# Fitting a nanobody to a helical face of QacR

How can a binder cover greasy side chains while satisfying the charges that lie among them? That is the problem at this site on QacR, an HTH-type transcriptional regulator from Bacillota, where helices present leucine, isoleucine and tyrosine alongside acidic residues and arginines.

Target sequence: MRKMTKGEMTKERIYTSAKELFYNQGYNATTIQQIADHSDTTLGSMTYHFATKDTFIAKIFDDYLDSIHELLNQKLIGYKPINAFEKHFYLTMVWYHYLLSDPRVNHFYYEISQNDSLYPFLHGKMGEIYHNFVSDYNLRIRPIEFDALLIADFGARRELTRAFCETRIKMPVEDFSILIITNTARCLGIPQKSIYRVSYEALLFFRENDFSEIKLLI

Starting nanobody: QLQLQESGPGLVKPSETLSLTCTVSGGSIDGLTDIWSWIRQPPGKGLEWIGHIALYEYTEYNPSLENRVTISVDTSKNQFSLKLSSVTAADTAVYYCARVELIKRGGFTIDYRGQGTLVTVSS

Predicted starting complex, target first:
């Protein structure tokens, strides 16, 4: 592990403060000035590292996704090889669990989903993954259809997650995770037998492994 | 309070099909992540897992029985069922239905179980 520069230590202090404030009081109630004060930095220095509140969102979710991938790869050691679709089911179980189970994290996510800050970022990250689903199952999807399906899938995920947070959908988070990704798989035309088998295997994998170190905020 | 109750014939002739139904009350069988299982205990022996049905009616069966066993669900009646074909005297046992929970390291634990029903295979 290399030593952090003074600027890197300041950025990490600001980032930690932002996550703590977002956890304790939510996204909308947290101001840039509050983050600067909490991290004992000037507003100028703070905005140099994080120009807007939305800059924190990209880093928070990038770090969250990376931490899940890293832990998932560790837990998969010794398992039979899995394809990108199967791995995405496994990832999805972890993703929604730690996003939706803690009421404070759930509230933070709900607020940022209202202002469209998150989904353009995630859309870029997930396009390649979904393209690999097409490859894994030799699906006959034209490029224009793929783009439309990706937009539709993220639209559906956004609205379903909003409905979950607003308690218009009432089910355990595990059930919700499976509902979400099976919807994606059906839209892409993945065979129903494969969807059911992978859903069951993802549930077993999630329940038999410990992912409790995964945190979105704190 | 979730309750499970087995029902079906207590006597089955050899070569016929054993058919049991588990009625679930105090909760719904329709949960996507719930796992519903059949287990049995032959006289003087330990518990034997028969199989289970999970989300989207995905089934797993004990390899020793899988050629003869079918587990199905009827959500409209809040029931799941066992059919075991071509029975012999070795299939005489107390049959239980259960809801099971996965534990860490890949095991199962029973969180709710019926009282059990004795099925005797005899001429």
């Amino acid at each position: 592990m290399r030593k952090m520069t003074k600027g890197e230590m300041t950025k990490e202090r600001i980032y930690t403060s932002a996550k703590e404030l977002f956890y304790n009081q939510g996204y909308n109630a947290t101001t840039i000035q509050q983050i600067a004060d909490h991290s004992d930095t000037t507003l100028g220095s703070m905005t140099y590292h994080f120009a807007t509140k939305d800059t924190f969102i990209a880093k928070i979710f990038d770090d969250y996704l990376d931490s899940i991938h890293e832990l998932l790869n560790q837990k998969l050691i010794g398992y039979k090889p899995i394809n990108a679709f199967e791995k995405h089911f496994y990832l999805t179980m972890v993703w929604y669990h730690y996003l939706l189970s803690d009421p404070r994290v759930n509230h933070f996510y709900y607020e940022i989903s209202q202002n469209d800050s998150l989904y353009p970022f995630l859309h870029g990250k997930m396009g390649e993954i979904y393209h690999n689903f097409v490859s894994d199952y030799n699906l006959r999807i034209r490029p224009i259809e793929f783009d439309a399906l990706l937009i539709a899938d993220f639209g559906a995920r956004r609205e379903l997650t909003r409905a979950f947070c607003e308690t218009r959908i009432k089910m355990p988070v595990e059930d919700f995770s499976i509902l979400i990704i099976t919807n994606t798989a059906r839209c892409l035309g993945i065979p129903q037998k494969s969807i059911y088998r992978v859903s069951y295997e993802a549930l077993l994998f999630f329940r038999e492994n410990d992912f409790s170190e995964i945190k979105l905020l704190i | 309070q979730l309750q499970l109750q087995e029902s079906g014939p207590g006597l089955v002739k050899p070569s016929e099909t054993l058919s049991l139904t588990c009625t679930v009350s105090g909760g719904s069988i329709d949960g996507l992540t719930d796992i519903w299982s059949w287990i049995r205990q032959p006289p003087g022996k330990g518990l034997e897992w028969i199989g289970h049905i999970a989300l989207y009616e995905y089934t797993e069966y004990n390899p020793s029985l899988e050629n003869r066993v079918t587990i199905s669900v009827d959500t409209s009646k809040n029931q799941f069922s066992l059919k075991l074909s071509s029975v012999t005297a070795a299939d005489t046992a107390v049959y239980y239905c259960a809801r099971v929970e996965l534990i860490k390291r890949g095991g199962f634990t029973i969180d709710y179980r019926g009282q059990g029903t004795l099925v005797t295979v005899s001429s």

All structures and outcomes described here are computed predictions, not measurements. Residues are numbered sequentially along each chain, not by an antibody scheme. Each round edits the working design, the best so far, in its binding loops: CDR1, CDR2 and CDR3.

## Round 1

What happens when Thr33→Ser removes a methyl group from CDR1?

Prediction: The design ranks better, and the edit is kept. Serine preserves threonine's hydrogen bond to target Asp175, its backbone hydrogen bonds to Asp175 and Arg207, and its contact with Leu203, but no longer rests against Glu174 or Asp175. Binder Ile35 now reaches target Leu203, and Ile103 replaces Leu102 against target Leu204, while binder His52 loses its hydrogen bond to target Tyr200. The smaller hydroxyl side chain may let the loop settle more comfortably.

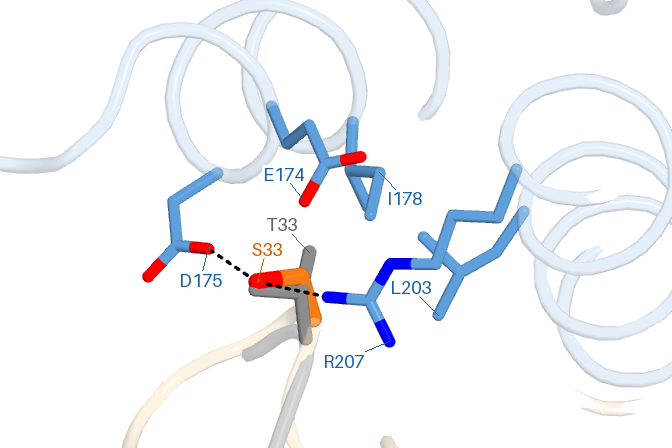
Thr33→Ser, with the old side chain in gray, the new one in orange, and target Glu174, Asp175, Ile178, Leu203 and Arg207 in blue. Here and below, any dashes link polar atoms that lie close in one sampled model; a bond that most other predictions lack is treated as absent in the text.

## Round 2

How does Glu101→Tyr, which exchanges an acid for an aromatic ring in CDR3, affect the ranking?

Prediction: It ranks better and becomes the working design. Glutamate only grazes target Arg207 despite their opposite charges, whereas tyrosine lies against it. A broad ring probably makes better use of arginine's long chain and flat head. Binder His52 also regains its hydrogen bond to target Tyr200, and binder Leu102 meets target Tyr200 and Leu204, although some contacts elsewhere lapse.

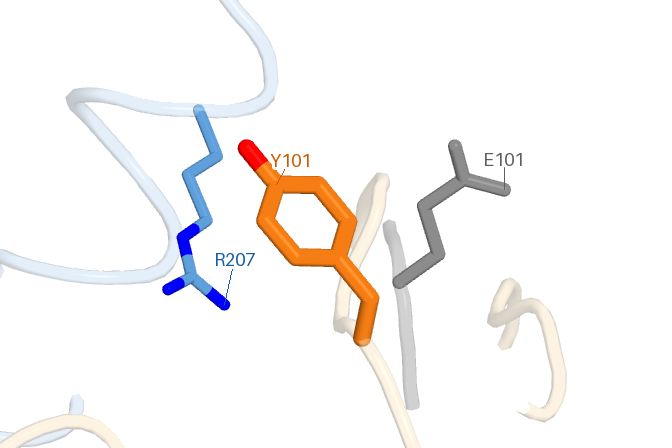
Glu101→Tyr beside target Arg207.

## Round 3

What follows from placing hydrophobic residues across CDR2 and CDR3 with Tyr56→Val/Leu102→Met/Ile103→Phe/Arg105→Phe?

Prediction: The variant ranks about the same, so the working design stands. Val56 gives up tyrosine's contacts with target Arg186 and Tyr196, and Phe105 loses arginine's salt bridge to target Glu201. Met102 shifts from target Tyr200 and Leu204 to Glu208, with which binder position 103 no longer shares a backbone hydrogen bond. New contacts from binder Leu55 and Glu57 to target Tyr196 may offset these losses.

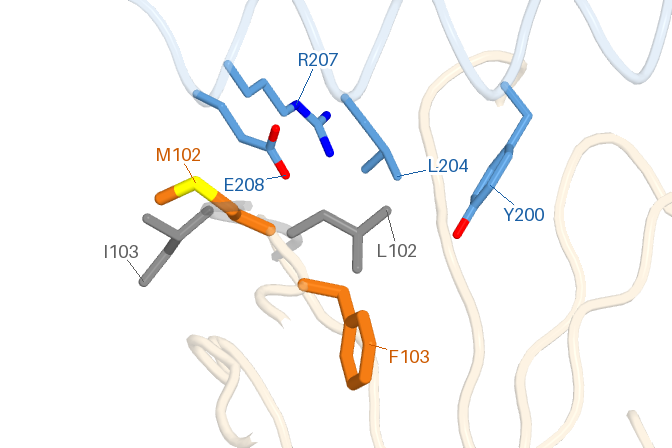
Leu102→Met/Ile103→Phe near target Tyr200, Leu204, Arg207 and Glu208.

## Round 4

How does the nanobody fare with Leu32→His/Arg105→Leu, which makes CDR1 more polar and CDR3 less so?

Prediction: It ranks far worse and is dropped. No reliable arrangement of the complex emerges. In the working design, Leu32 covers target Asp175, Ile178 and Leu179, and Arg105 pairs with target Glu201. Histidine may suit the hydrophobic Ile178 and Leu179 poorly, but this round cannot separate the edits.

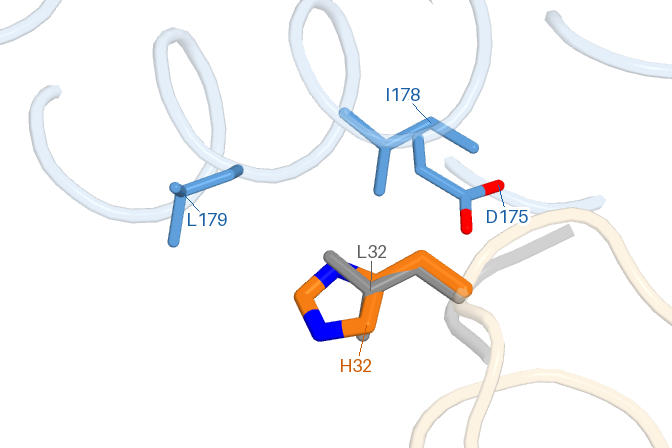
Leu32→His with target Asp175, Ile178 and Leu179.

## Round 5

What does Arg105→Lys, one positive side chain for another in CDR3, do on its own?

Prediction: The rank is essentially unchanged, and arginine stays. Lysine makes no lasting contact, losing both the salt bridge to target Glu201 and the backbone hydrogen bond to Glu208. Binder Ile35 gains contact with target Tyr200 as binder Leu102 leaves it. The interactions of Arg105 therefore seem dispensable or easily compensated, which points toward His32 as the likelier problem in round 4.

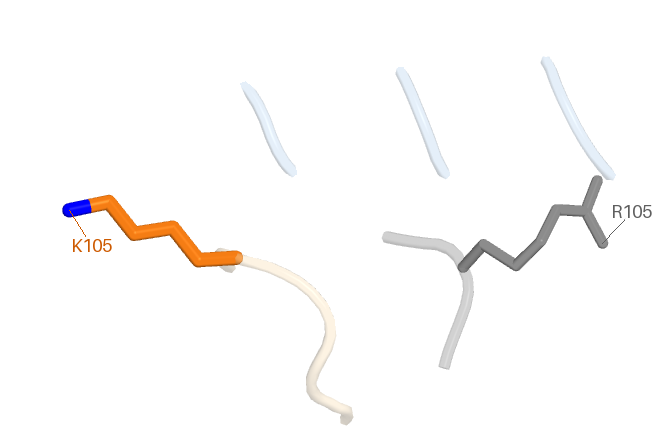
Arg105→Lys, with the old binder laid onto the new pose and no target residue close enough to draw.

## Round 6

Where does Tyr101→Ser, which keeps a hydroxyl in CDR3 without the ring, leave the design?

Prediction: It ranks worse, so Tyr101 remains. Like the original glutamate, serine hardly reaches target Arg207. Binder Leu102 also leaves target Tyr200, and the salt bridge from binder Arg105 to target Glu201 disappears. Together with round 2, this suggests that tyrosine's broad surface matters more here than polarity alone.

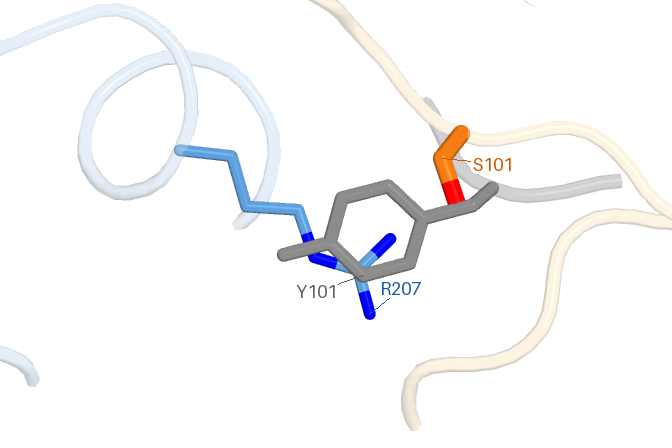
Tyr101→Ser next to target Arg207.

## Round 7

What is the effect of Tyr56→Thr/Tyr58→Asn/Leu102→Lys/Arg105→Leu, which shrinks CDR2 side chains and relocates a CDR3 charge?

Prediction: It ranks about level with the working design and is not adopted. The nanobody sits differently, however. Thr56 and Asn58 lose the tyrosines' contacts with target Arg186, Tyr196, Arg197 and Tyr200. Lys102 now hydrogen-bonds to target Tyr196, while Leu105 rests on target Leu179 and makes a backbone hydrogen bond to Arg186. Because the pose changes, the tie says little about what those tyrosines contribute in the original one.

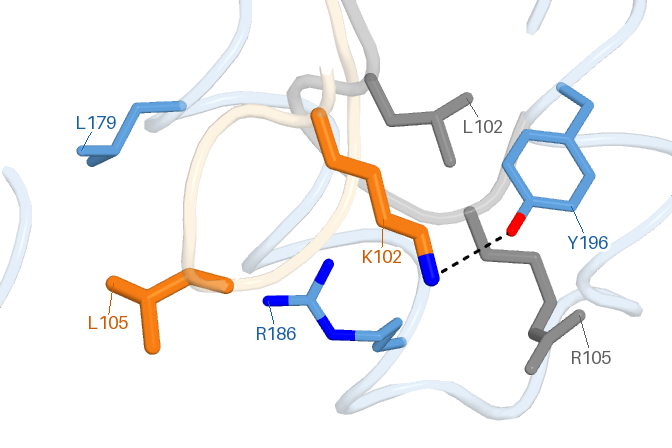
Leu102→Lys/Arg105→Leu near target Leu179, Arg186 and Tyr196, with the old binder laid onto the new pose.

## Round 8

What happens when Ser33→Trp brings a large aromatic side chain into CDR1?

Prediction: The variant ranks far worse, and serine is retained. The complex cannot be modelled with confidence. Ser33 hydrogen-bonds to target Asp175 while sitting against Leu203. Tryptophan removes the hydroxyl and probably overfills the space, consistent with serine also outranking the bulkier threonine.

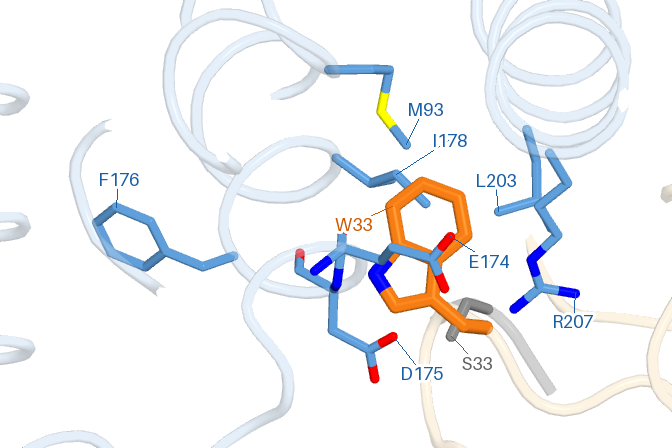
Ser33→Trp laid onto the earlier design's pose, among target residues including Glu174, Asp175, Ile178, Leu203 and Arg207.

## Round 9

How does Leu32→Asn/Leu55→Val/Tyr58→Ala/Glu60→Gly, spanning CDR1 and CDR2, compare?

Prediction: It ranks far worse and is set aside. No dependable pose is found. Before the edits, Leu32 covers target Ile178 and Leu179, Leu55 meets target Ile178 and Ser199, Tyr58 lies on target Arg197 and Tyr200, and Glu60 hydrogen-bonds to that same tyrosine. Smaller or more polar replacements plausibly remove too much of this surface, though no single edit can be blamed.

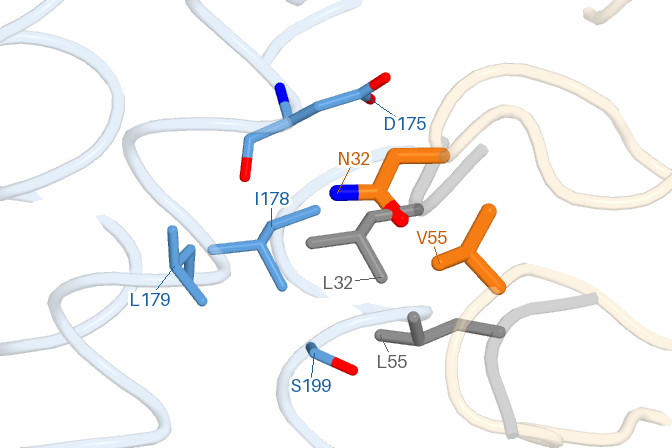
Leu32→Asn/Leu55→Val with target Asp175, Ile178, Leu179 and Ser199.

## Round 10

What comes of lengthening a nonpolar CDR2 side chain with Ala54→Leu?

Prediction: This edit ranks better and is carried forward. Both residues touch target Tyr200, but leucine probably covers more of its ring. The neighbors rearrange too: binder Leu55 leaves target Ile178 and, with binder Glu57, takes over from Tyr56 against target Tyr196.

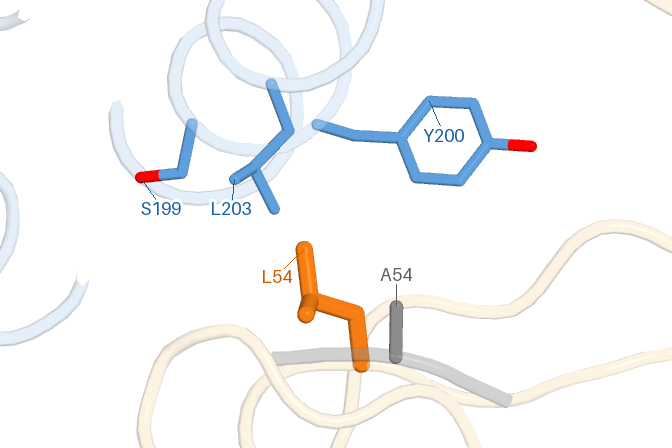
Ala54→Leu beside target Ser199, Tyr200 and Leu203.

## Round 11

How does the design respond to Ile35→Val/Leu55→Arg/Leu102→Tyr/Arg105→Thr, which alters every binding loop?

Prediction: It ranks far worse, and none of the edits survives. Without a trustworthy pose, only the old contacts offer clues. Binder Ile35 brushes target Arg207, Leu55 rests on target Tyr196, Leu102 meets target Tyr200 and Leu204, and Arg105 pairs with target Glu201. A charge at 55 or a ring at 102 might disturb the leucines' fit, but the cause is unresolved.

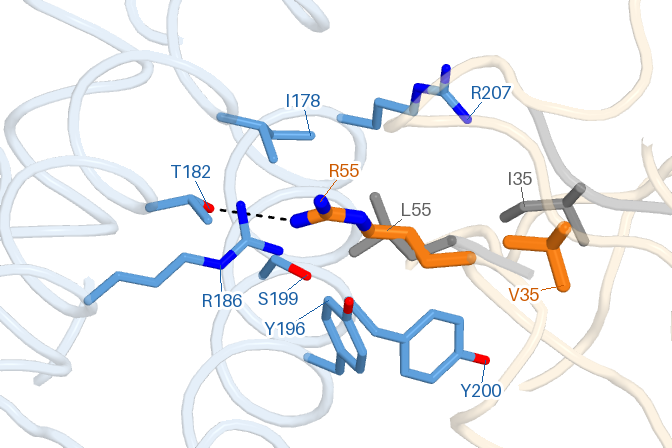
Ile35→Val/Leu55→Arg among target residues including Ile178, Arg186, Tyr196, Tyr200 and Arg207.

## Round 12

What results from His52→Thr/Ile103→Val/Lys104→Arg/Arg105→Leu, which changes CDR2 and a short stretch of CDR3?

Prediction: The combination ranks better and becomes the working design. Where Lys104 only skims target Leu204 and Glu208, Arg104 lies along Leu204 and forms salt bridges with Glu201 and Glu208. It takes over Glu201 from binder position 105, whose leucine has no stable partner. Thr52 still touches target Tyr200, without histidine's hydrogen bond, and Val103 stays marginal. Arginine's ability to cross a greasy patch and reach flanking acids is a plausible explanation, but that edit is not tested alone.

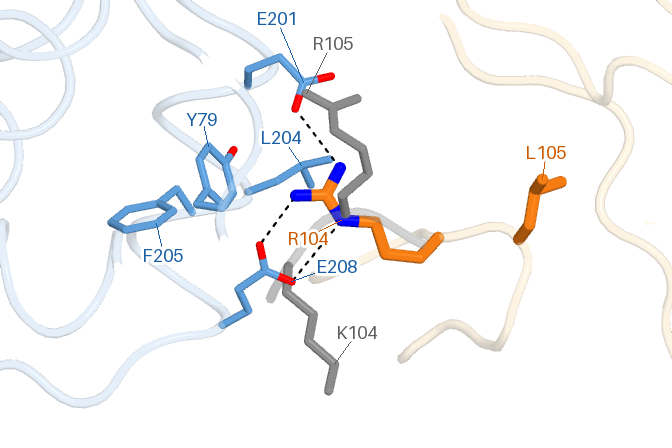
Lys104→Arg/Arg105→Leu near target Glu201, Leu204, Phe205 and Glu208, with the old binder laid onto the new pose.

## Round 13

What does Leu32→Tyr/Leu54→Met do, with a ring in CDR1 and a flexible chain in CDR2?

Prediction: The pair ranks better, and both edits are kept. Tyr32 preserves leucine's backbone hydrogen bond to target Asp175 and its contacts with Asp175, Ile178 and Leu179. Met54 extends beyond target Tyr200 to Ser199 and Leu203. Its unbranched chain may follow the helix more closely, and tyrosine may cover its patch more fully, but their contributions cannot be separated.

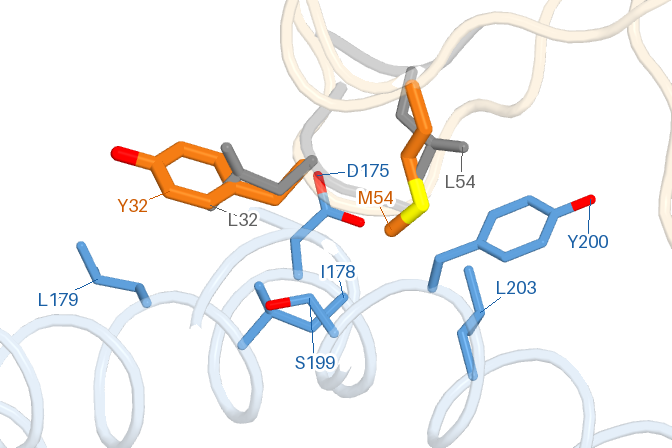
Leu32→Tyr/Leu54→Met with target Asp175, Ile178, Leu179, Ser199, Tyr200 and Leu203.

## Round 14

Where does Tyr32→Gly/Met54→Ile/Leu102→Lys/Arg104→Phe, spread over all the binding loops, place the design?

Prediction: It ranks far worse, leaving the working design unchanged. No convincing pose emerges. Glycine removes the side chain covering target Ile178 and Leu179, and isoleucine adds a branch beside target Tyr200. Lysine puts a charge where leucine meets target Leu204 and Glu208, while phenylalanine cannot form arginine's salt bridges. Any of these changes could contribute.

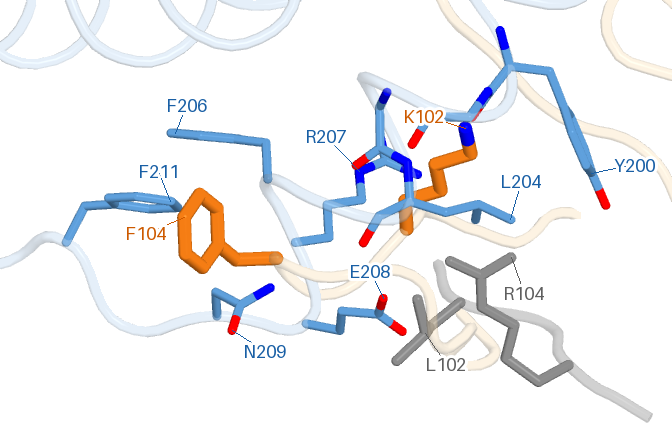
Leu102→Lys/Arg104→Phe laid onto the earlier design's pose, near target residues including Tyr200, Glu201, Leu204, Arg207 and Glu208.

## What this target wants from a binder

The best design comes from round 13 and carries Leu32→Tyr/Thr33→Ser/His52→Thr/Ala54→Met/Glu101→Tyr/Ile103→Val/Lys104→Arg/Arg105→Leu. It ranks far better than the start, and its interface is predicted with confidence.

Final nanobody: QLQLQESGPGLVKPSETLSLTCTVSGGSIDGYSDIWSWIRQPPGKGLEWIGTIMLYEYTEYNPSLENRVTISVDTSKNQFSLKLSSVTAADTAVYYCARVYLVRLGGFTIDYRGQGTLVTVSS

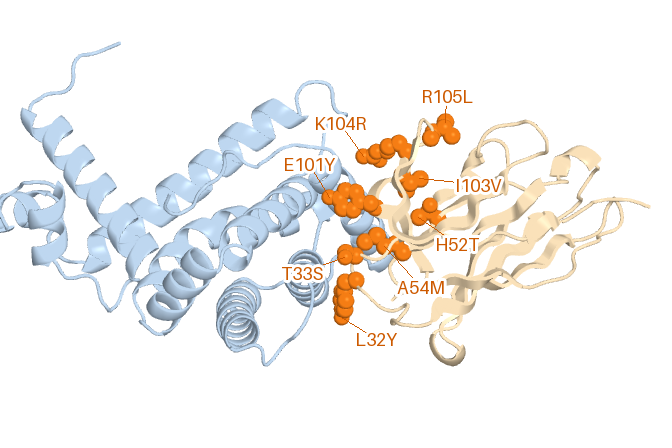
The final complex, with the target in pale blue, the binder in pale orange, and side chains that differ from the start as orange spheres.

In CDR1, the predictions favor a large, mostly nonpolar side chain at 32, tyrosine or leucine, over target Ile178 and Leu179. Beside it, they favor a small hydroxyl residue at 33 that hydrogen-bonds to target Asp175.

In CDR2, they favor a longer hydrophobic residue at 54, leucine or methionine, against target Tyr200. Binder Thr52, Tyr58 and Glu60 also surround that ring, while Leu55 and Glu57 meet target Tyr196.

In CDR3, they favor tyrosine at 101 against target Arg207, leucine at 102 on target Leu204, and arginine at 104 between target Glu201 and Glu208. Position 105 appears tolerant. Single edits support the preferences at 33 and 101 and leucine at 54, while the other preferences rest on combined edits and modelled contacts.

The predictions disfavor bulk at 33 and loss of the ring at 101. Less certainly, they also disfavor histidine, asparagine or glycine at 32, each seen only alongside other edits.